Substitutions in an antibody Fv modelled against glutaredoxin 3

The target was glutaredoxin 3, a member of a family of small thiol-disulfide redox proteins. Its site comprised neighbouring loops and the helices that flank them.

Target sequence: MTKVMMYTLSTCPWCKKTKQWFNDRNIPFDFVDYDKAEKDEQKVIQDRVRKENLTLSFPIVYIDDKVIQGYSPDKYDEMMSKK

Starting Fv: VH: QVQLVQSGAEVKKPGSSVKVSCKASGGSLRNSAVSWVRQAPGQGLEWMGWIALILNADNYAQKFQGRVIITADESSNTAYMELNSLKSEDTAVYYCAKGPDAFHPSELFYSIGKFNIWGQGTMVTVSS VL: DIVLTQTPLSLPVSLGDQASISCRSSQSVVNSFGINLLHWYLQKPGQSPKLLIYKASNRASGVPDRFSGSGSGTDFTLKISRVEAEDLGVYFCSQFDQGWEITFGAGTKLELK

Modelled complex:
């Protein structure tokens, strides 16, 4: 079962498009809006992002063990098709 | 227009600390990243660290890790850089610099390091 | 850590000359959105640096069109089509990478022959 999780900003148009892309395809996902998270949780997210050589540039989409940073439907298709 | 005004020149002894202030006018520090950059006499620019309040994030150059503390006070619209355990090689002009305000959340992080506005510089002299 | 190597370190010119300054990065400075996070500054004697070019090729507000930036990935160039006296000073490139660090090149001094 493919697990999808993302870090987003609540007012980011690209993040809204990303959520819509998965919703339109009936692909369930979890998300955390970084801008709504508590400061301690924001620090945990930062530590993960730094360890993975990523930036605080949203959305950050995890499909199982793979990460895609940014709105990139072609990459989402590629990752979902490998399953 | 946005301006950054820094505190005045300082003369310090080795082993002491200095805290330089950087007050913004015409814009809010919360909506942008502020960096501290120094320049020793006759030398190039050396980045020390940045703080981005809206991201709840900061980072320091490895060389200064453990000696520099960068903070910002949103209510006074002022950023600070404190450098501890001063040495003669810390003699430099210290600049604060900021990037553009973040009008769109998707652009917050990658605008760090674009220094639209620079302070006038603060000379810190460390002499025995 | 990303190292920016500027060449030349000193560039003597006559007024009216074309000038070209190189900035080479030890690693790509293109972010996951395809943006080159490389910027150019001019520091005139006794002044704070001023932004000239951002994101490799965009002129900052008030910068004359004789300044242009180009390049992608690791190799970047700043060109001045006709050098004027007000263009003299030290040019720095800078970058912001995925390691969350900012670095500067060592600078290129544009000076009269």
């Amino acid at each position: 079962m493919t697990k999808v999780m993302m870090y987003t900003l609540s007012t980011c148009p690209w993040c809204k498009k990303t959520k819509q892309w998965f919703n339109d395809r009936n692909i369930p996902f979890d998300f955390v809006d970084y801008d709504k998270a508590e400061k301690d949780e924001q620090k945990v997210i930062q530590d993960r992002v730094r360890k993975e050589n990523l930036t605080l540039s949203f959305p950050i989409v995890y499909i199982d063990d793979k990460v895609i940073q940014g709105y990139s439907p072609d990459k989402y298709d590629e990752m979902m098709s490998k399953k | 227009q946005v301006q950054l005004v820094q505190s005045g020149a300082e003369v310090k002894k080795p082993g002491s600390s200095v805290k330089v202030s950087c007050k913004a006018s015409g814009g809010s520090l919360r909506n942008s990243a502020v960096s501290w950059v120094r320049q020793a006499p006759g030398q190039g620019l050396e980045w020390m660290g940045w703080i981005a309040l809206i991201l709840n994030a900061d980072n320091y150059a490895q060389k200064f890790q453990g000696r520099v503390i960068i903070t910002a006070d949103e209510s006074s619209n002022t950023a600070y850089m404190e450098l501890n355990s001063l040495k003669s090689e810390d003699t430099a002009v210290y600049y604060c610099a900021k990037g553009p305000d973040a009008f769109h959340p998707s652009e917050l992080f990658y605008s760090i390091g674009k220094f639209n506005i620079w302070g006038q510089g603060t000379m810190v002299t460390v002499s025995s | 850590d990303i190292v920016l190597t500027q060449t030349p370190l000193s560039l003597p010119v006559s007024l009216g000359d074309q000038a070209s300054i190189s900035c080479r990065s030890s690693q790509s400075v293109v972010n996951s959105f395809g943006i080159n996070l490389l910027h150019w500054y001019l520091q005139k004697p006794g002044q704070s640096p001023k932004l000239l070019i951002y994101k490799a090729s965009n002129r900052a507000s008030g910068v004359p069109d004789r300044f242009s930036g180009s390049g992608s990935g690791t190799d970047f160039t700043l060109k001045i089509s006709r050098v004027e006296a007000e263009d003299l000073g030290v040019y720095f490139c800078s970058q912001f990478d995925q390691g969350w660090e900012i670095t500067f090149g060592a600078g290129t001094k544009l000076e009269l022959k």

The prefixes H: and L: mark the binder's heavy and light chains, numbered sequentially rather than by an antibody scheme; unprefixed residues belong to the target. All structures and outcomes were computational predictions, not measurements. Each trial was made on the parent, the best design up to that point.

Initially, CDR-H2 formed hydrogen bonds with Tyr34, Gln42, Gln46 and Arg50, while CDR-H3 lay against Cys12, Thr55 and Leu56. CDR-L1 contacted Ser57 and Gly70. In CDR-L3, L:Gln98 touched Thr55, and L:Trp100 rested on Gln46, Arg50 and Leu56 while hydrogen bonding to the Leu54 backbone.

Trial 1. H:Asn59Ser (CDR-H2) with L:Phe33Tyr (CDR-L1) left the predicted potency of binding about equal to the parent's. Serine preserved the hydrogen bond to Arg50, whereas tyrosine gave up the phenylalanine's packing on Ser57 and Gly70 and only grazed the latter. That packing may have contributed little. The parent was retained.

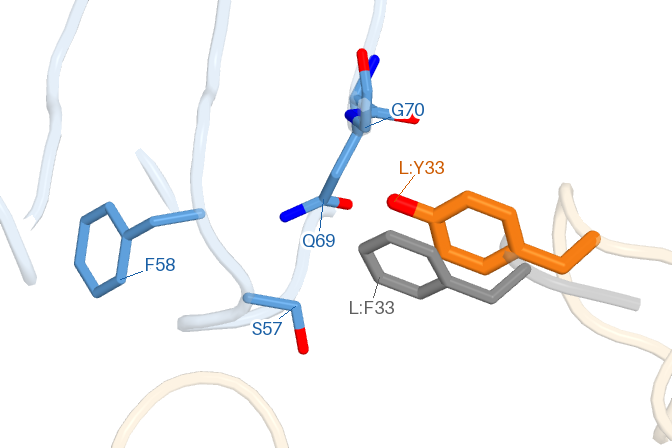
L:Phe33Tyr near Ser57, Phe58, Gln69 and Gly70, with the old side chain gray, the new one orange and target residues blue. These views use one predicted model apiece and draw its polar contacts as dashes; the text counts only contacts that most of the models share.

Trial 2. H:Ala57Val (CDR-H2) was predicted to underperform the parent. Alanine had lightly touched Gln46 and Leu56, and valine packed against Gln46. The closer contact did not explain the decline, although a β-branched side chain may have fitted this loop poorly. Alanine was kept.

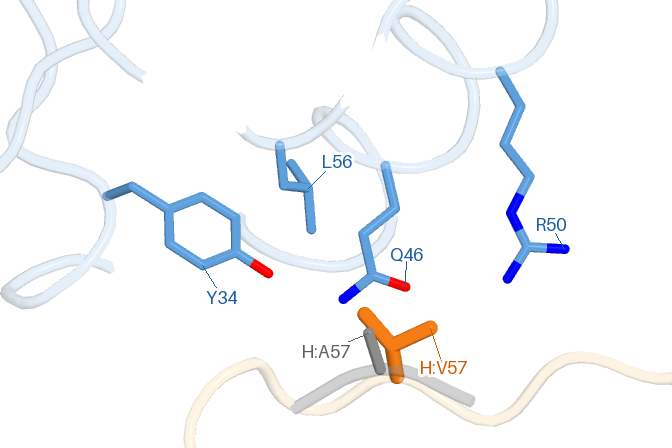
H:Ala57Val with Tyr34, Gln46, Arg50 and Leu56.

Trial 3. With H:Asp58Ser (CDR-H2) and H:Leu108Arg (CDR-H3), predicted affinity fell. Serine removed a negative charge and a faint contact with Arg50. Arginine skimmed Phe58, Tyr71 and Ser72, where leucine had made no stable contact. The pose shifted: H:Leu55 gained Leu56 and Phe58 and H:Phe103 gained Cys12, but H:Phe109 left Thr55 and Leu56. The substitutions could not be judged separately, and both were discarded.

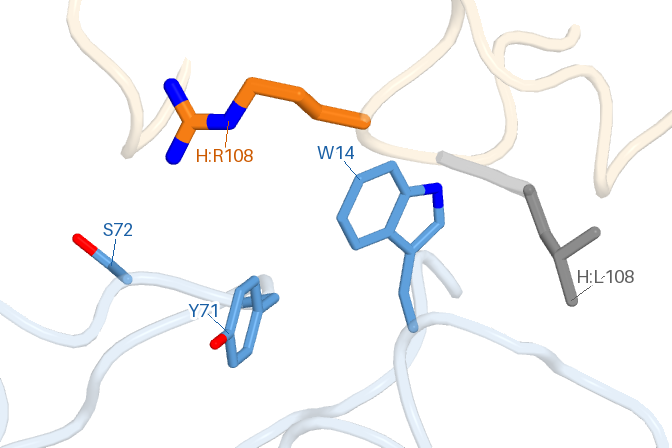
H:Leu108Arg near Trp14, Tyr71 and Ser72, with the old binder superposed on the new pose.

Trial 4. L:Ser32Asn (CDR-L1) made the modelled binder about as potent as the parent. Serine had brushed Gln69, and asparagine brushed both Gln69 and Leu54. Either small polar residue appeared acceptable at this edge of the interface, and the parent stood.

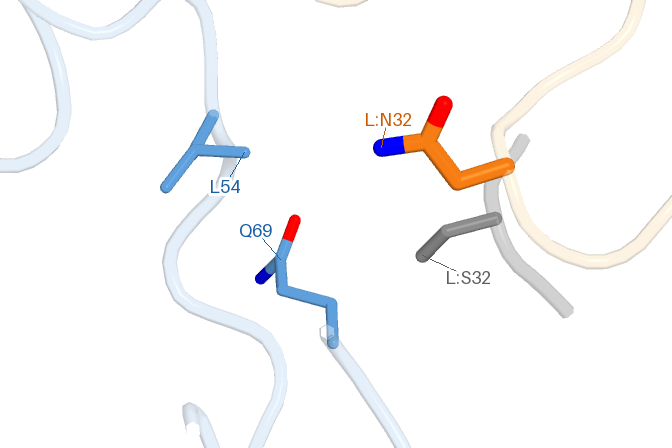
L:Ser32Asn with Leu54 and Gln69.

Trial 5. The CDR-H3 pair H:Ser106Arg and H:Tyr110Thr ranked below the parent in the predictions. Serine had packed on Cys12, whereas the long, charged arginine lay against Ser57. Threonine exchanged the tyrosine's marginal contact with Ser57 for one with Thr55. L:Ser32 gained packing on Leu54 and hydrogen bonds to Thr55, but these apparently did not offset the losses, which included L:Phe33 leaving Gly70. Neither substitution was kept.

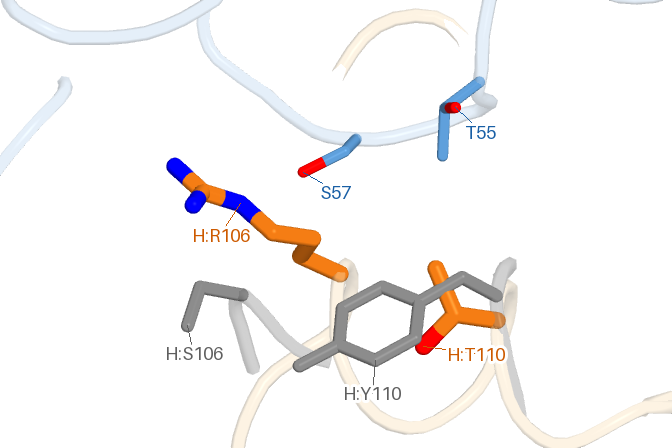
H:Ser106Arg and H:Tyr110Thr near Thr55 and Ser57, with the old binder superposed on the new pose.

Trial 6. With H:Pro105Asp and H:Tyr110Ser (CDR-H3) plus L:Phe33Thr (CDR-L1), predicted affinity rose. Proline had grazed Leu9 and Thr11, and aspartate grazed only Leu9. The other two substitutions removed aromatic rings from beside Ser57, and neither replacement held a contact. The contacts therefore did not account for the gain; less crowding or a freer CDR-H3 backbone might have. All three were carried forward together.

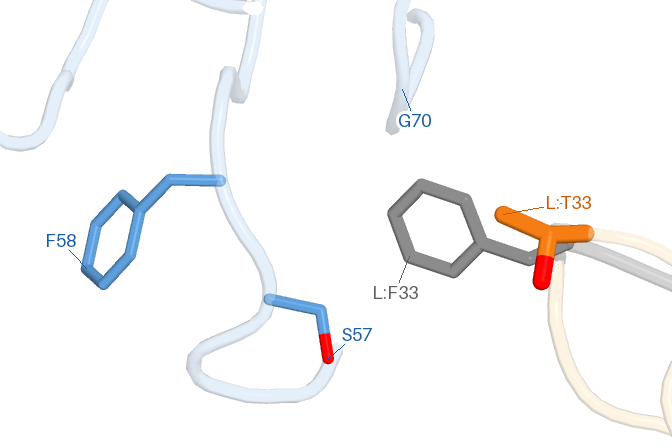
L:Phe33Thr with Ser57, Phe58 and Gly70.

Trial 7. H:Phe109Tyr (CDR-H3) rendered the binder less potent in the model. Phenylalanine had packed on Thr55 and Leu56, whereas tyrosine lay on Ser57. H:Asp58 gained a backbone hydrogen bond to Arg50, and L:Trp100 lost Gln46. The added hydroxyl may have been unsuited to the nonpolar surface around Leu56. Phenylalanine was retained.

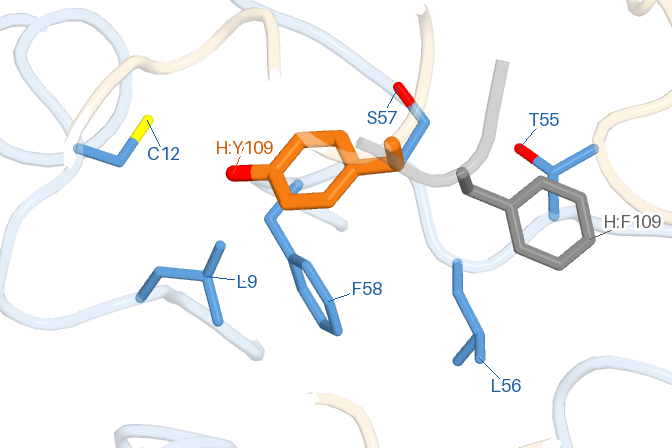
H:Phe109Tyr among Leu9, Cys12, Thr55, Leu56, Ser57 and Phe58.

Trial 8. H:Phe103Gly (CDR-H3) was predicted to roughly match the parent. Neither residue engaged the target consistently, so the ring appeared dispensable in this pose. The parent was unchanged.

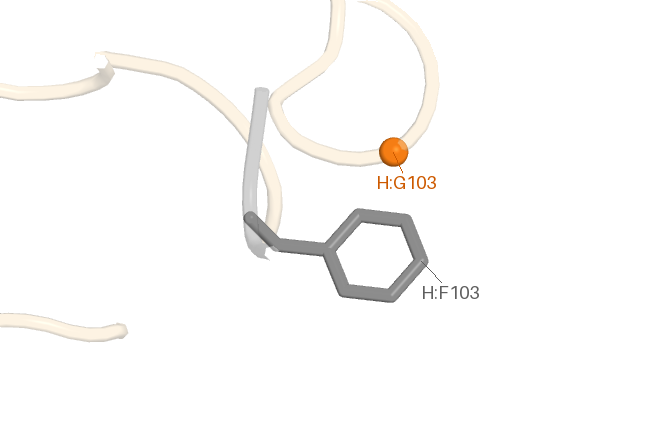
H:Phe103Gly, with the old binder superposed on the new pose and no target residue close enough to draw.

Trial 9. With L:Gly99Pro (CDR-L3), computed affinity fell. The glycine's faint contact with Arg50 disappeared, although L:Ser32 and L:Thr33 gained Gln69 and L:Trp100 gained Val49. These contacts offered no clear explanation. Proline restricts the backbone and may have strained the loop next to L:Trp100. Glycine stayed.

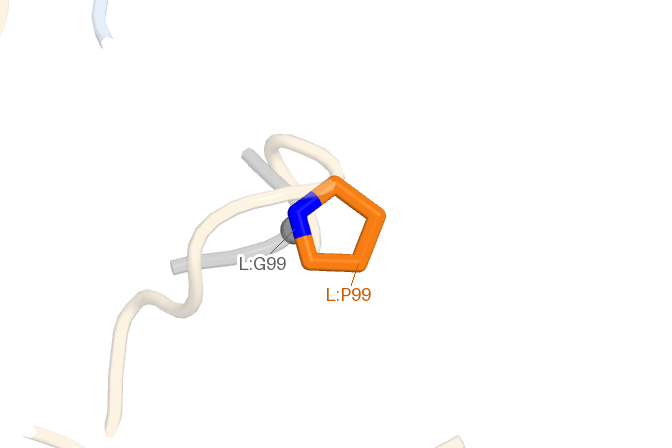
L:Gly99Pro, with no target residue close enough to draw.

Trial 10. H:Leu108Asn (CDR-H3) with L:Ile35Tyr (CDR-L1) made the binder more potent in the prediction. Where leucine had held no contact, asparagine packed on Phe58, bonded to its backbone through both side chain and main chain, and formed a backbone hydrogen bond with Ser57. A short amide is well suited to pairing with exposed peptide groups. Neither residue at L:35 engaged the target steadily.

The pose shifted, bringing H:Leu55 onto Leu9, Tyr34 and Phe58, while H:Phe109 left Thr55 and Leu56 and H:Asn56 lost a bond to Lys43. The new bonds pointed to the asparagine, but its effect was not isolated. The pair became part of the parent.

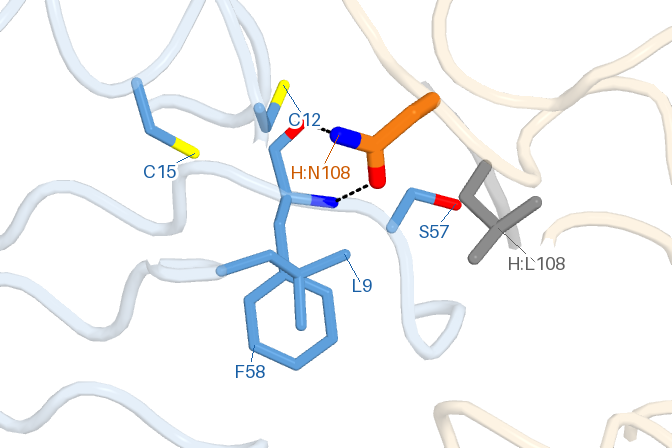
H:Leu108Asn near Leu9, Cys12, Cys15, Ser57 and Phe58, with the old binder superposed on the new pose.

Trial 11. The set H:Phe103Gly, H:Phe109Tyr (both CDR-H3) and L:Phe96Tyr (CDR-L3) was computed to underperform the parent. Unlike in trial 8, H:Phe103 now covered Leu9, Thr11, Cys12 and Pro13 and made a backbone hydrogen bond with Trp14; glycine kept only glancing contacts. H:Tyr109 traded packing on Leu9 for a backbone hydrogen bond to Ser57, and either ring at L:96 packed on Thr55. H:Glu107 lost Ser57, Gln69 and Gly70. Uncovering the patch around Cys12 was a plausible but unproven cause, and the set was dropped.

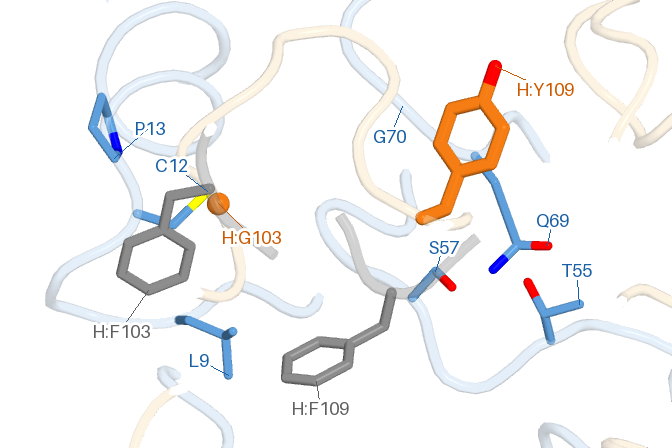
H:Phe103Gly and H:Phe109Tyr with Leu9, Cys12, Pro13, Thr55, Ser57, Gln69 and Gly70.

Trial 12. With H:Asn59Lys (CDR-H2), H:Phe103Tyr and H:Asp105Asn (both CDR-H3), predicted affinity declined. Lysine replaced the hydrogen bond to Arg50 with a nearby positive charge, probably a repulsive one. Tyrosine packed on Cys12, Pro13 and Trp14 but no longer on Leu9 or Thr11, and H:Asn105 lay on Trp14 and Tyr71. Both positions lost their backbone hydrogen bonds with Trp14. In the altered pose, H:Ala102 and H:His104 paired with the Phe58 backbone, while H:Leu55, H:Ser106 and H:Glu107 lost packing. The parent was retained.

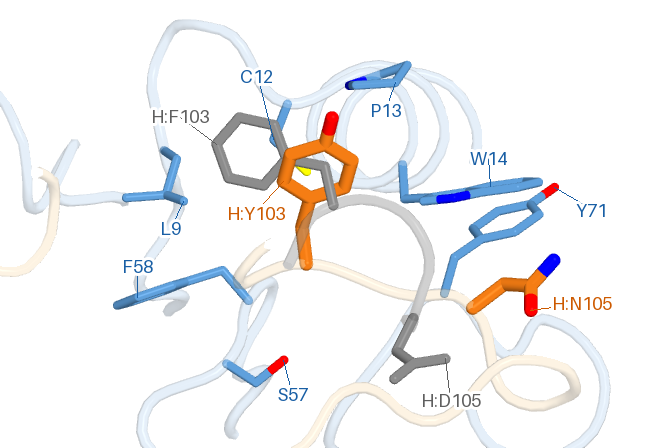
H:Phe103Tyr and H:Asp105Asn near Leu9, Cys12, Pro13, Trp14, Phe58 and Tyr71, with the old binder superposed on the new pose.

Trial 13. H:Leu55Tyr (CDR-H2) with L:Trp100Leu (CDR-L3) rendered the modelled binder far less potent. H:Leu55 had nestled among Leu9, Tyr34, Leu56 and Phe58; tyrosine kept only Leu9, and its backbone hydrogen bond went to Gln42 instead of Tyr34. L:Trp100 had spanned Gln46, Val49, Arg50, Thr55 and Leu56 and bonded to the Leu54 backbone, whereas leucine, smaller and lacking a side-chain donor, reached only Gln46. The pose moved, and CDR-H2 lost its bonds to Gln46 and Arg50. Two apparent anchors had been disturbed at once, so the loss could not be apportioned. Both substitutions were rejected.

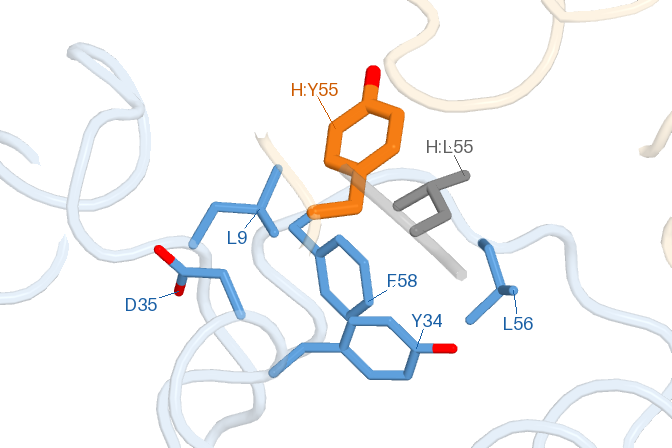
H:Leu55Tyr with Leu9, Tyr34, Asp35, Leu56 and Phe58.

Trial 14. L:Phe96Tyr (CDR-L3) alone was predicted to outperform the parent. Both rings packed on Thr55, and H:Phe109 gained a backbone hydrogen bond to Ser57. The hydroxyl made no evident bond to the target, so it may have acted by settling CDR-H3. This result also suggested that the heavy-chain substitutions caused the decline in trial 11. The tyrosine was carried forward.

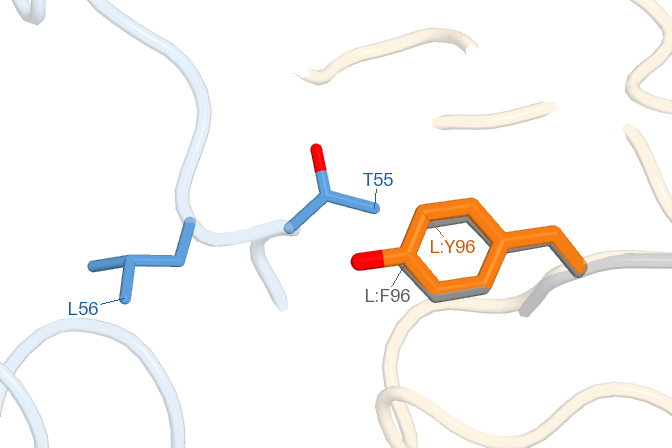
L:Phe96Tyr with Thr55 and Leu56.

Trial 15. With H:Glu107Lys and H:Phe109Trp (CDR-H3) plus L:Leu37Gly (CDR-L1), predicted affinity fell sharply. Glutamate had packed on Ser57, Gln69 and Gly70, whereas the oppositely charged lysine made only a backbone pairing with Tyr71. Tryptophan kept the bond to Ser57 but lost Leu9, as did H:Leu55. The backbone pairings of H:Ser106 with Tyr71 and H:Asn108 with Phe58 also broke. Neither residue at L:37 held a target contact, though leucine may have supported the loops. No single cause was isolated, and the parent stood.

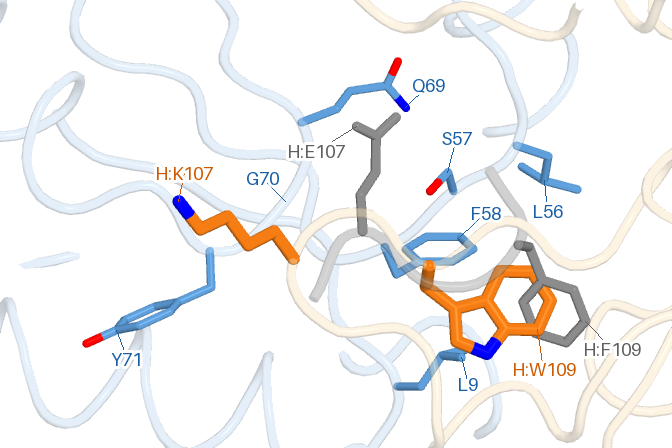
H:Phe109Trp and H:Glu107Lys with Leu9, Leu56, Ser57, Phe58, Gln69, Gly70 and Tyr71.

The best design came from trial 14 and carried H:Pro105Asp, H:Leu108Asn, H:Tyr110Ser, L:Phe33Thr, L:Ile35Tyr and L:Phe96Tyr. It was predicted to bind far better than the starting Fv, with a confidently modelled interface.

Final Fv: VH: QVQLVQSGAEVKKPGSSVKVSCKASGGSLRNSAVSWVRQAPGQGLEWMGWIALILNADNYAQKFQGRVIITADESSNTAYMELNSLKSEDTAVYYCAKGPDAFHDSENFSSIGKFNIWGQGTMVTVSS VL: DIVLTQTPLSLPVSLGDQASISCRSSQSVVNSTGYNLLHWYLQKPGQSPKLLIYKASNRASGVPDRFSGSGSGTDFTLKISRVEAEDLGVYFCSQYDQGWEITFGAGTKLELK

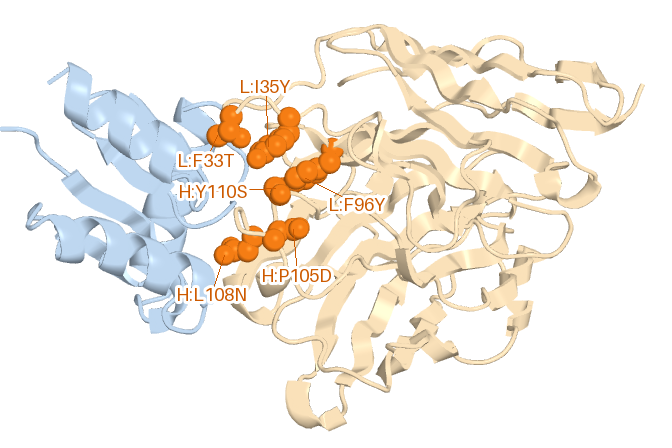
The final complex, with the target pale blue, the binder pale orange and side chains that differ from the start as orange spheres.

Overall, the predictions favored hydrophobic anchors combined with hydrogen bonds to the target's backbone. The apparent anchors were leucine at H:55 among Leu9, Tyr34, Leu56 and Phe58, tryptophan at L:100 across Gln46, Val49, Arg50 and Leu56, and phenylalanines at H:103 over Thr11 to Pro13 and at H:109 on Leu9. The backbone of Phe58 was met by asparagine at H:108, and Trp14, Ser57 and Tyr71 were bonded by the CDR-H3 main chain. H:Glu107 lay along Ser57, Gln69 and Gly70. Neutral polar residues suited H:56 and H:59, opposite Gln42 and Arg50, as well as L:32 and L:33 beside Gln69. Tyrosine was preferred to phenylalanine at L:96.

The predictions disfavored valine at H:57, proline at L:99 and tyrosine at H:109. They also argued against replacing the anchors or introducing lysine or arginine at H:59 or H:106 to H:108, although that evidence came from combined substitutions. Tolerance seemed to depend on the pose: H:Phe103 was dispensable while off the target, but appeared worth keeping once it covered the Cys12 loop.